Mutating a nanobody against a nuclear transport factor 2 family protein

The surface covered by the binder consisted mainly of strands and loops, with a small contribution from a helix, and mixed hydrophobic side chains with polar and charged ones. It belonged to a nuclear transport factor 2 family protein from a Deltaproteobacteria bacterium. Nothing was measured at the bench: all structures and effects on binding were computed.

Target sequence: MSDTSGALAADREFFKALTDGNGDALNRLLADDFILIDVMRGMEVAKTALVELVGSGQLKFESITPADVHERRYGPTAIVSGRTTMRMRFEQTSVTVQSRYVHIYIEDHGSWRMVSAQGTQIAEG

Starting nanobody (VHH) sequence: QVQLVESGGGSVQPGGSLRLSCVVSGYNPFIQAMGWFRQVPGKGLEWVSGIRLLDGSTYYADSVKGRFTISQDNAKNTVYLQMNSLKPEDTAMYYCAATGERTIRTPDADYWGKGTQVTVSS

A model of the two together, with the target as the first chain:
């Protein structure tokens, strides 16, 4: 579903912030207590760590192609799920990852902020 | 920032055993596979063995199957190569390597150690 609702728009801006290396945009999009469970190792990554890794260029998202994106809404909570193909680089190591993902957003005063993200690597690469 | 340091090389008689260690320092969450290559002077690098770090699956060149075992100890950030039934043709400089690819087979890995010498002679 390709609509312009708040959470889906926030999700597109999240991917754009990652590919742009825009730490300031990430800082605005993420809740202060945001946690990412990373697709590579399953480790928890806090907001401040993600913002710094992306903003400094240490973690680079060269491309992110989302597909099959769905939103489910429960009052002020929205759950966005989909698939991605991502080309990423950490320092000098590059990977291509296909994943299924879940991003959870909370609406607060007209803004949607991501509170949780988890990606699961798809074995069929 | 990632560095690989090999150790455990040395001289041994044919039929003997050695265990090589590769200690990993530095953090890179994108490394998915590690392995061993070897080089005889005047020849190119030969792939020996690899391990996928997430699930521990292992794979070997035909020339070492049944004699060599690659393993990992995540608590020590170390990958091992147990080499049994060593032959003179196993004499080489052994290099540890790490890659962001799901498997390691070609010498285009992202990180390399400086190597440790293994000499098998009667």
């Amino acid at each position: 579903m390709s609509d312009t609702s708040g959470a889906l728009a926030a999700d597109r801006e999240f991917f754009k912030a990652l590919t742009d290396g825009n730490g300031d945009a990430l800082n605005r999009l993420l809740a202060d207590d945001f946690i990412l469970i990373d697709v590579m190792r399953g480790m928890e990554v806090a907001k401040t760590a993600l913002v710094e890794l992306v903003g400094s260029g240490q973690l680079k998202f060269e491309s992110i192609t989302p597909a099959d994106v769905h939103e489910r809404r429960y009052g002020p909570t929205a759950i966005v799920s989909g698939r991605t193909t991502m080309r990423m680089r950490f320092e000098q190591t590059s990977v291509t990852v296909q994943s299924r993902y879940v991003h959870i957003y909370i609406e607060d005063h007209g803004s949607w902020r991501m509170v949780s993200a988890q990606g699961t690597q798809i074995a069929e690469g | 920032q990632v560095q690989l340091v090999e150790s455990g090389g040395g001289s041994v008689q044919p039929g003997g055993s050695l265990r090589l260690s590769c200690v990993v320092s530095g953090y890179n969450p994108f490394i998915q596979a590690m392995g061993w290559f070897r080089q005889v002077p005047g020849k190119g690098l030969e792939w020996v063995s690899g391990i996928r770090l997430l699930d521990g699956s292992t794979y070997y060149a035909d020339s070492v199957k049944g004699r060599f075992t690659i393993s990992q100890d995540n608590a020590k950030n170390t990958v091992y190569l147990q080499m049994n039934s060593l032959k003179p043709e196993d004499t080489a400089m052994y290099y540890c390597a790490a890659t962001g690819e799901r498997t390691i087979r070609t010498p285009d890995a992202d990180y390399w150690g400086k190597g440790t010498q293994v000499t098998v002679s009667s």

Numbering is sequential along each chain, with no antibody scheme, and residues belong to the binder unless assigned to the target. Each round mutated the baseline, meaning the best design so far. The first baseline was the starting nanobody, which could not be placed reliably on the target.

1. Carrying P to Y at position 29 in CDR1 and Y to E at position 111 in CDR3, the binder was predicted to bind worse than the baseline. Neither design had a dependable pose, so no contacts could explain the difference. Both mutations were dropped.

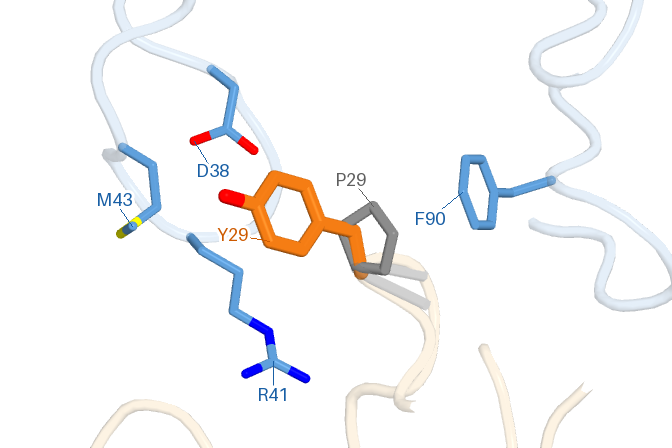
P to Y at position 29, with the old side chain gray, the new one orange and target D38, R41, M43 and F90 blue. Throughout, dashed lines are the polar contacts of just the one model drawn; only those that persist from model to model count as bonds in the text.

2. Introduced into the baseline, Y to E at position 27 in CDR1 and G to V at position 100 in CDR3 produced a large predicted gain in binding. A defined pose emerged, with V100 against target T93 and V95, and E27 just grazing target F90 and E91. Valine supplied a hydrophobic side chain where glycine had none, a plausible benefit, although neither mutation was tested alone. Both were kept.

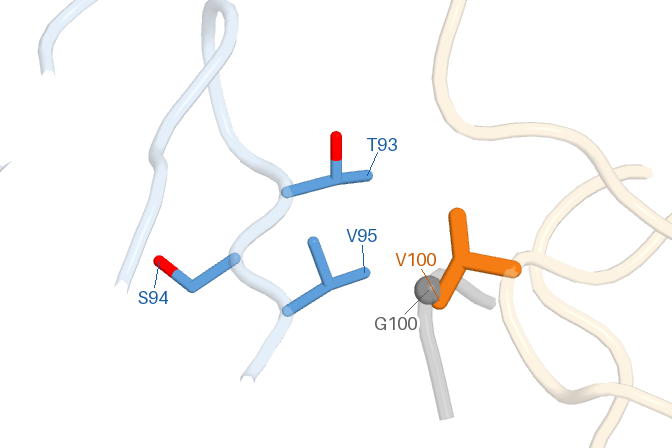
G to V at position 100, with target T93, S94 and V95.

3. Applied to the baseline, N to T at position 28 and F to P at position 30 strongly disfavored modelled binding. In CDR1, N28 had touched target F90 and hydrogen-bonded to target T93, while F30 had nestled among target M40, L59, M88, R89, F90, T93 and V95. The pose became uncertain, perhaps because proline could not fill that largely hydrophobic patch or threonine could not replace the amide. The baseline stood.

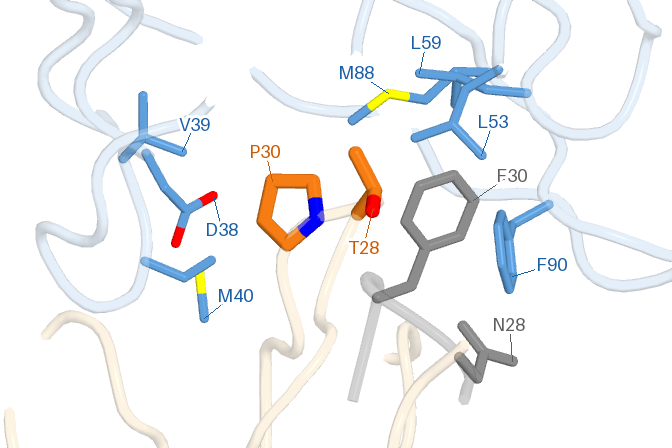
N to T at position 28 and F to P at position 30, with target M40, L59, M88 and F90.

4. Carrying E to Y at position 27 and L to G at position 54 in CDR2, the binder was predicted to bind better. The restored tyrosine rested on target F90, probably a better partner for that ring than glutamate. Position 54 gave up most of its contact with target R41, while the I31 backbone gained a hydrogen bond to that arginine. Y111 also reached target T93, though R102 lost its hydrogen bond to target Q121. Both mutations entered the baseline.

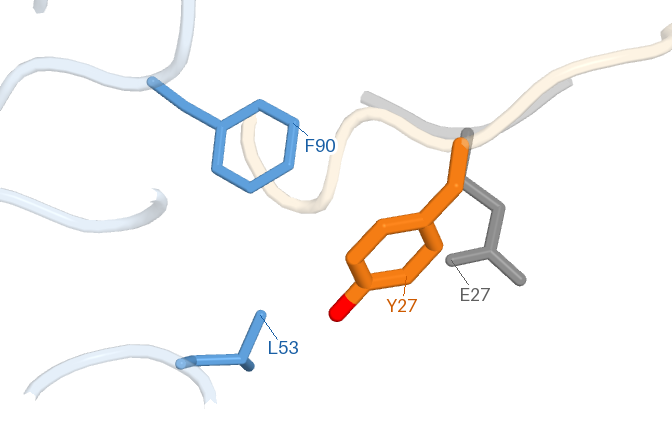
E to Y at position 27, with target L53 and F90.

5. Introduced together, V to F at position 100 and Y to E at position 111 produced a loss in computed binding. F100 met target T93 and V95 as valine had, so its bulk found no new partner. E111 lacked tyrosine's contact with target T93, and binder L53 left target R41. The reduced packing may explain the loss, and neither mutation was kept.

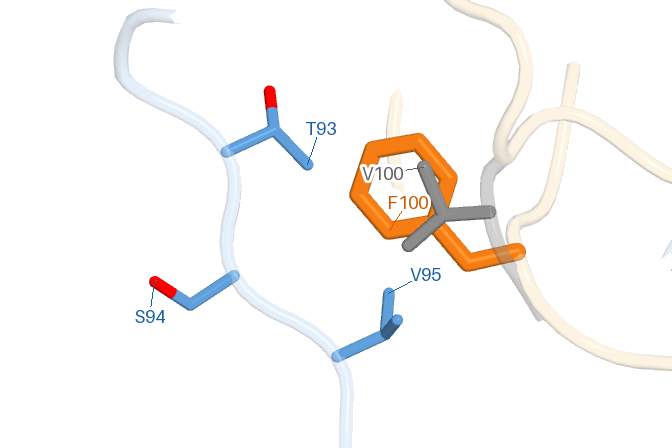
V to F at position 100, with target T93, S94 and V95.

6. Applied to the baseline, P to A at position 29 and I to V at position 31 strongly disfavored predicted binding. P29 had lain against target F90 and the I31 backbone had bonded to target R41, but the mutant had no reliable placement. These small changes may have loosened the shape of CDR1. They were discarded.

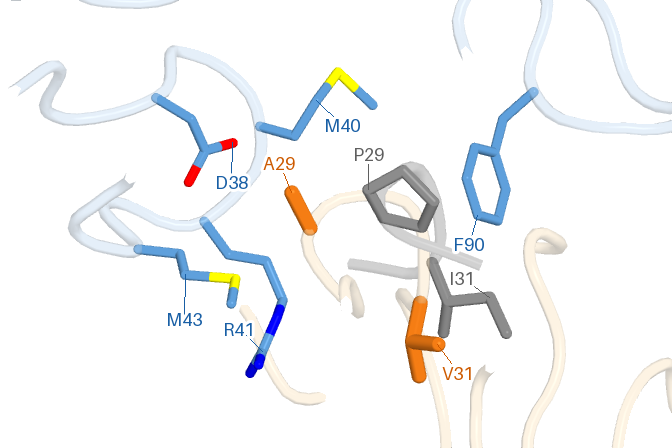
P to A at position 29 and I to V at position 31, with target M40, R41 and F90.

7. Carrying Y to S at position 27 and N to D at position 28, the binder was expected to bind worse. The small serine only brushed target F90. D28 kept the hydrogen bond to target T93 and packed there, but left target F90, while V100 lost target T93. Poorer coverage of the target's aromatic ring was a likely cost, and the baseline was retained.

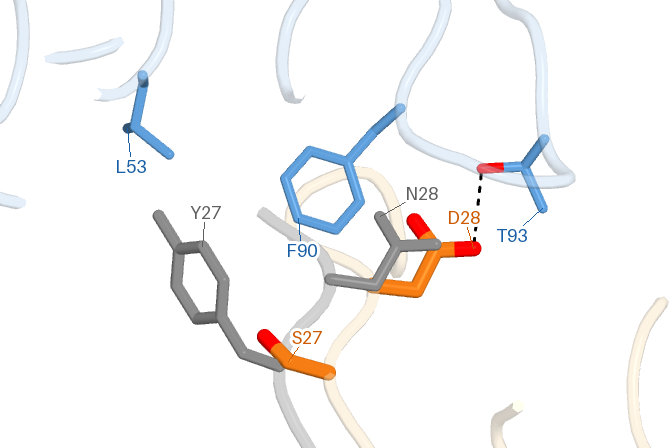
Y to S at position 27 and N to D at position 28, with target L53, F90 and T93.

8. Introduced into the baseline, F to L at position 30 and V to M at position 100 produced a predicted loss in binding. L30 stayed in the hydrophobic patch, exchanging target T93 for target M40. The longer M100 added target S94 to valine's contacts, but Y111 lost target T93. These trades did not clearly explain the result, and the pair was dropped.

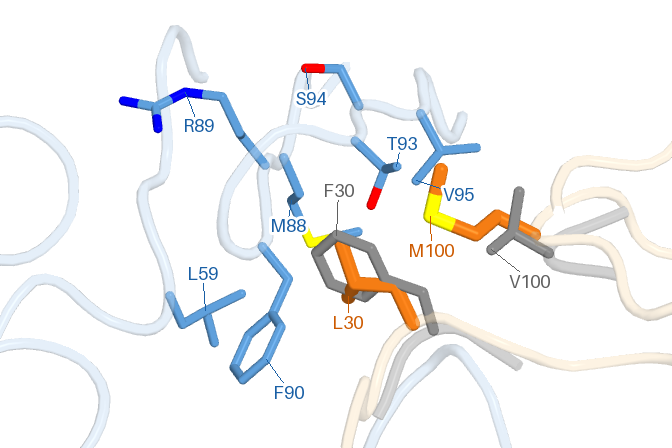
F to L at position 30 and V to M at position 100, with target L59, M88, F90, T93, S94 and V95.

9. Applied together, F to Y at position 30 and G to D at position 54 strongly disfavored computed binding. No trustworthy pose remained. The new hydroxyl may have been poorly accommodated near target L59, M88 and F90, and any attraction between D54 and target R41 was evidently insufficient. Neither mutation went forward.

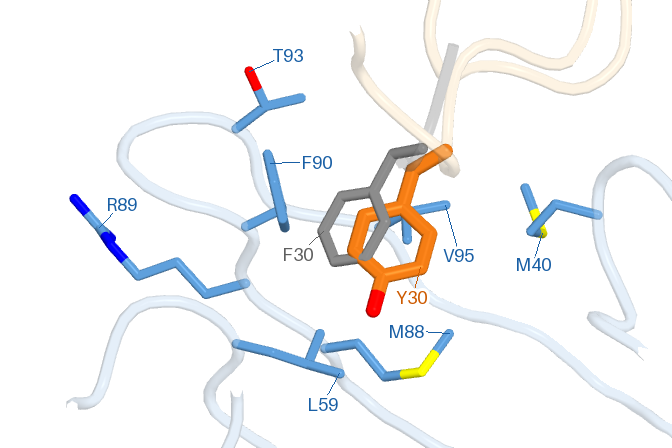
F to Y at position 30, with target M40, L59, M88, F90 and V95.

10. Carrying Y to F at position 27 and Y to G at position 111, the binder was predicted to bind worse. F27 still lay on target F90, but G111 had no side chain to reach target T93. N28 also slipped off target F90, and V100 off target T93, suggesting a wider loosening of the interface. The baseline was unchanged.

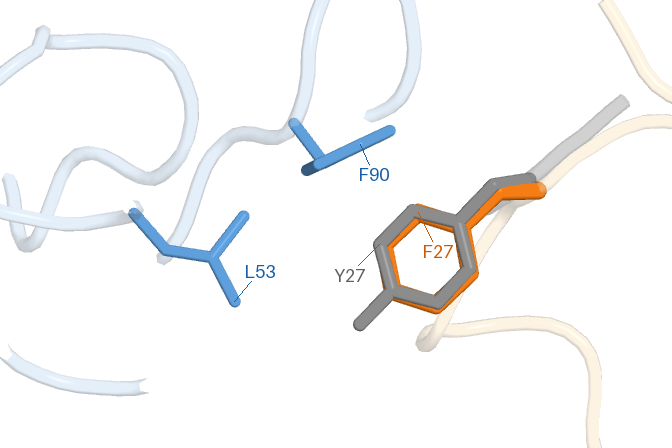
Y to F at position 27, with target L53 and F90.

11. Introduced into the baseline, Q to L at position 32 in CDR1 and R to K at position 102 in CDR3 produced a large loss in modelled binding. Q32 had touched target M40 and hydrogen-bonded to target Q121, against which R102 also rested. Leucine's side chain could not make that bond, and lysine kept the charge without arginine's flat guanidinium group. Either might explain why the pose became uncertain, and both were rejected.

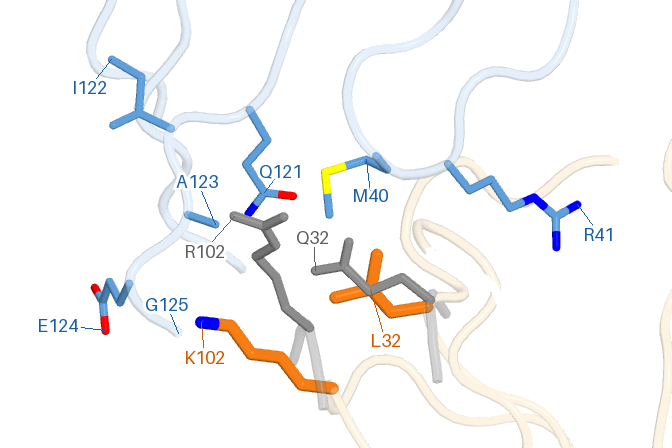
Q to L at position 32 and R to K at position 102, with target M40, Q121 and A123.

12. Applied to the baseline, P to G at position 29 and R to I at position 102 strongly disfavored predicted binding. The original residues had met target F90 and Q121, respectively, whereas the mutant could not be placed with confidence. Glycine may have made CDR1 too flexible, or isoleucine may have suited the polar glutamine poorly. Neither was kept.

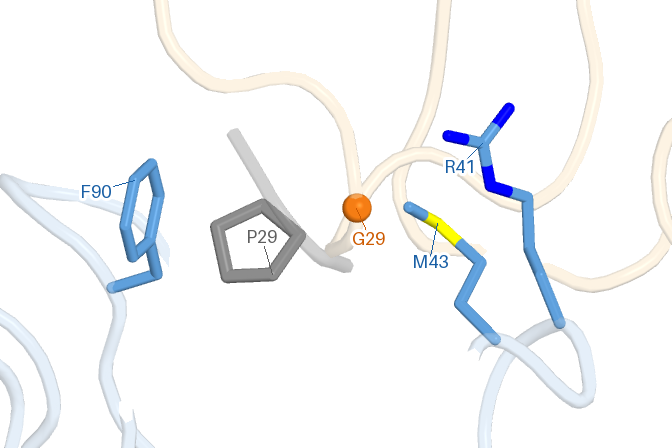
P to G at position 29, with target R41, M43 and F90.

13. Carrying F to L at position 30 and D to S at position 110 in CDR3, the binder was predicted to bind better. L30 gained target M40, kept target L59, M88, R89 and F90, and released target T93 and V95. S110 removed a negative charge and lightly touched target T93, where aspartate had made no stable contact. The same leucine had accompanied a loss in round 8, so it could not be credited alone. Both mutations joined the baseline.

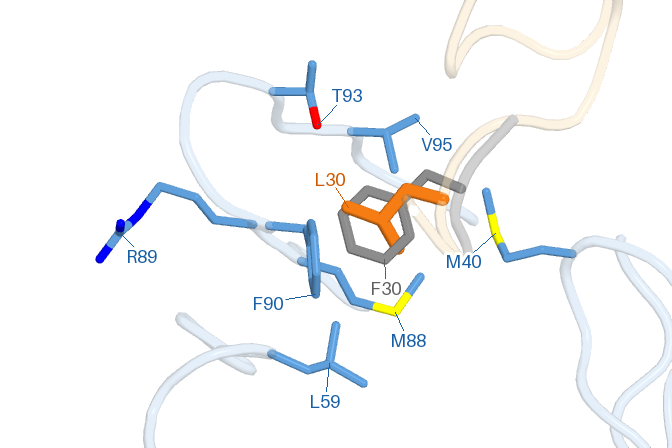
F to L at position 30, with target M40, L59, M88, R89 and F90.

14. Introduced together, I to T at position 31 and G to I at position 54 produced a loss in computed binding. I54 pressed against target R41, while position 31 lost its backbone hydrogen bond to it. L30 gained target V95, but Y27 left target F90. Read alongside round 4, this hinted that bulk at position 54 competed with the backbone bond. The pair was set aside.

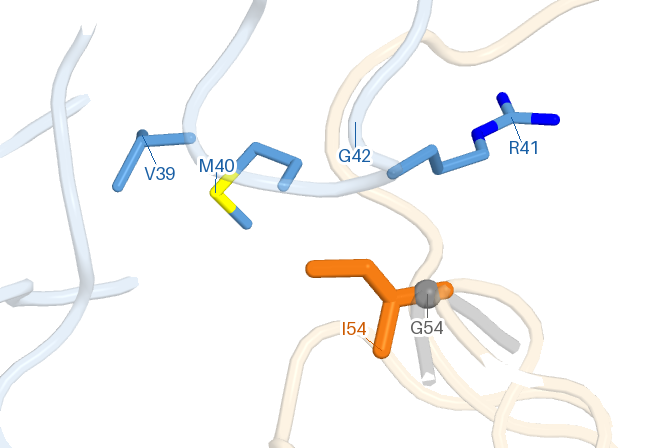
G to I at position 54, with target V39, M40, R41 and G42.

15. Applied to the baseline, P to K at position 29 and I to V at position 31 strongly disfavored modelled binding. K29 retained target F90 and added target L53, and V31 preserved the backbone bond to target R41. The contacts therefore did not explain the loss, though proline's rigidity may have been missed. The baseline stood.

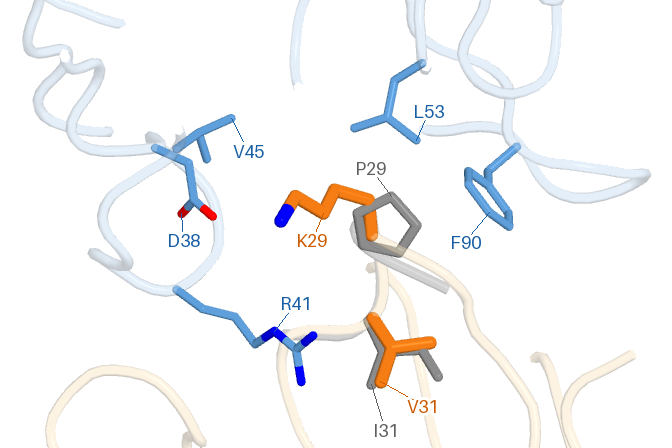
P to K at position 29 and I to V at position 31, with target R41, L53 and F90.

16. Carrying P to Y at position 29 and E to F at position 101 in CDR3, the binder was expected to bind worse. Y29 kept target F90, added target M40 and L59, and hydrogen-bonded to target D38. F101 settled on target V95, which glutamate had only grazed, while L30 exchanged target L59 for target V95. A distorted CDR1 may have offset the added contacts. Both mutations were dropped.

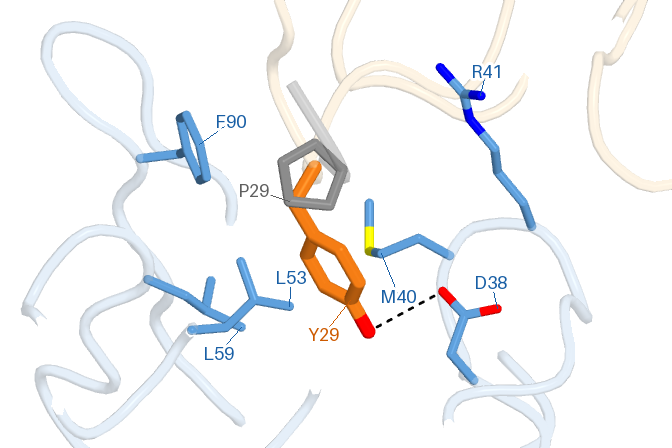
P to Y at position 29, with target D38, M40, L59 and F90.

17. Introduced into the baseline, L to K at position 30 and Q to M at position 32 produced a large predicted loss in binding. The binder no longer had a dependable pose. Lysine's charge probably suited the patch around target M40, L59 and M88 poorly, and methionine lacked the amide that had bonded to target Q121. Neither was retained.

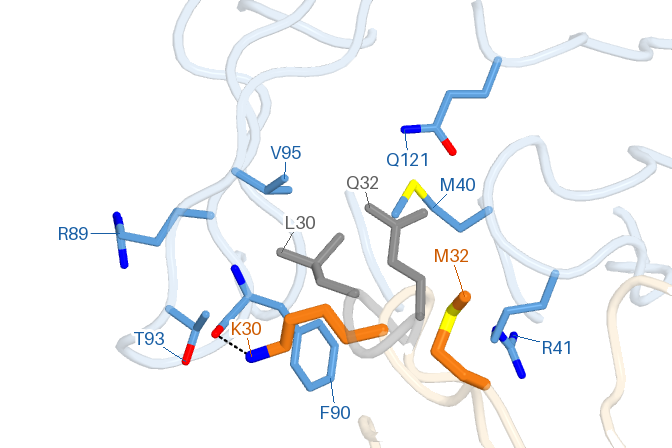
L to K at position 30 and Q to M at position 32, with target M40, F90 and Q121.

18. Applied together, P to V at position 29 and G to E at position 54 strongly disfavored computed binding. V29 reached target L53 and L59 as well as F90, E54 lay against target R41, and the N28 backbone bonded to that arginine. Y27, however, lost target F90. The contacts poorly explained so large a loss, which again may have reflected the missing proline. The pair was discarded.

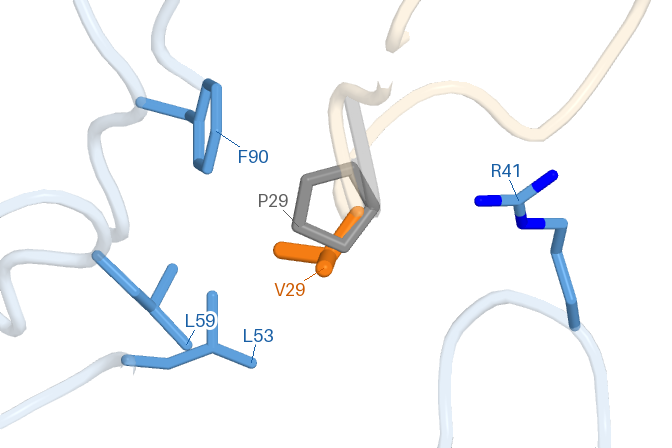
P to V at position 29, with target R41, L53, L59 and F90.

The best design overall came from round 13. It had a confident modelled interface and was predicted to bind far better than the start. It carried F to L at position 30, L to G at position 54, G to V at position 100 and D to S at position 110, with position 27 back at its original tyrosine.

Final sequence: QVQLVESGGGSVQPGGSLRLSCVVSGYNPLIQAMGWFRQVPGKGLEWVSGIRLGDGSTYYADSVKGRFTISQDNAKNTVYLQMNSLKPEDTAMYYCAATVERTIRTPDASYWGKGTQVTVSS

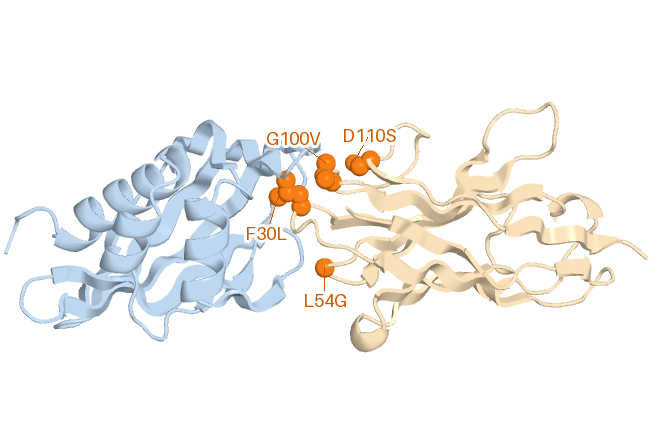
The whole final complex, with the target pale blue, the binder pale orange and side chains that differ from the start as orange spheres.

Because mutations came in pairs, the preferences of single positions remained inferences. The predictions favored an interface carried mainly by CDR1, with an aromatic Y27, an amide at N28 and a rigid P29 gathered around target F90. Position 30 was best served by a hydrophobic side chain, leucine or phenylalanine, against target L59 and M88. Hydrogen bonds ran from N28 to target T93, from the I31 backbone to target R41, and from Q32 to target Q121. In CDR2, the predictions favored binder L53 on target R41, with glycine beside it. In CDR3, they favored a compact V100 on target T93 and V95, R102 on target Q121 and A123, and a small, neutral S110 beside Y111 on target T93.

The predictions argued against replacing P29, placing proline, a hydroxyl or a charge at position 30, removing the amide at position 32, enlarging G54 or V100, and giving up R102 or Y111. Extra contacts did not by themselves improve predicted binding, which appeared to depend more on preserving the fit of CDR1.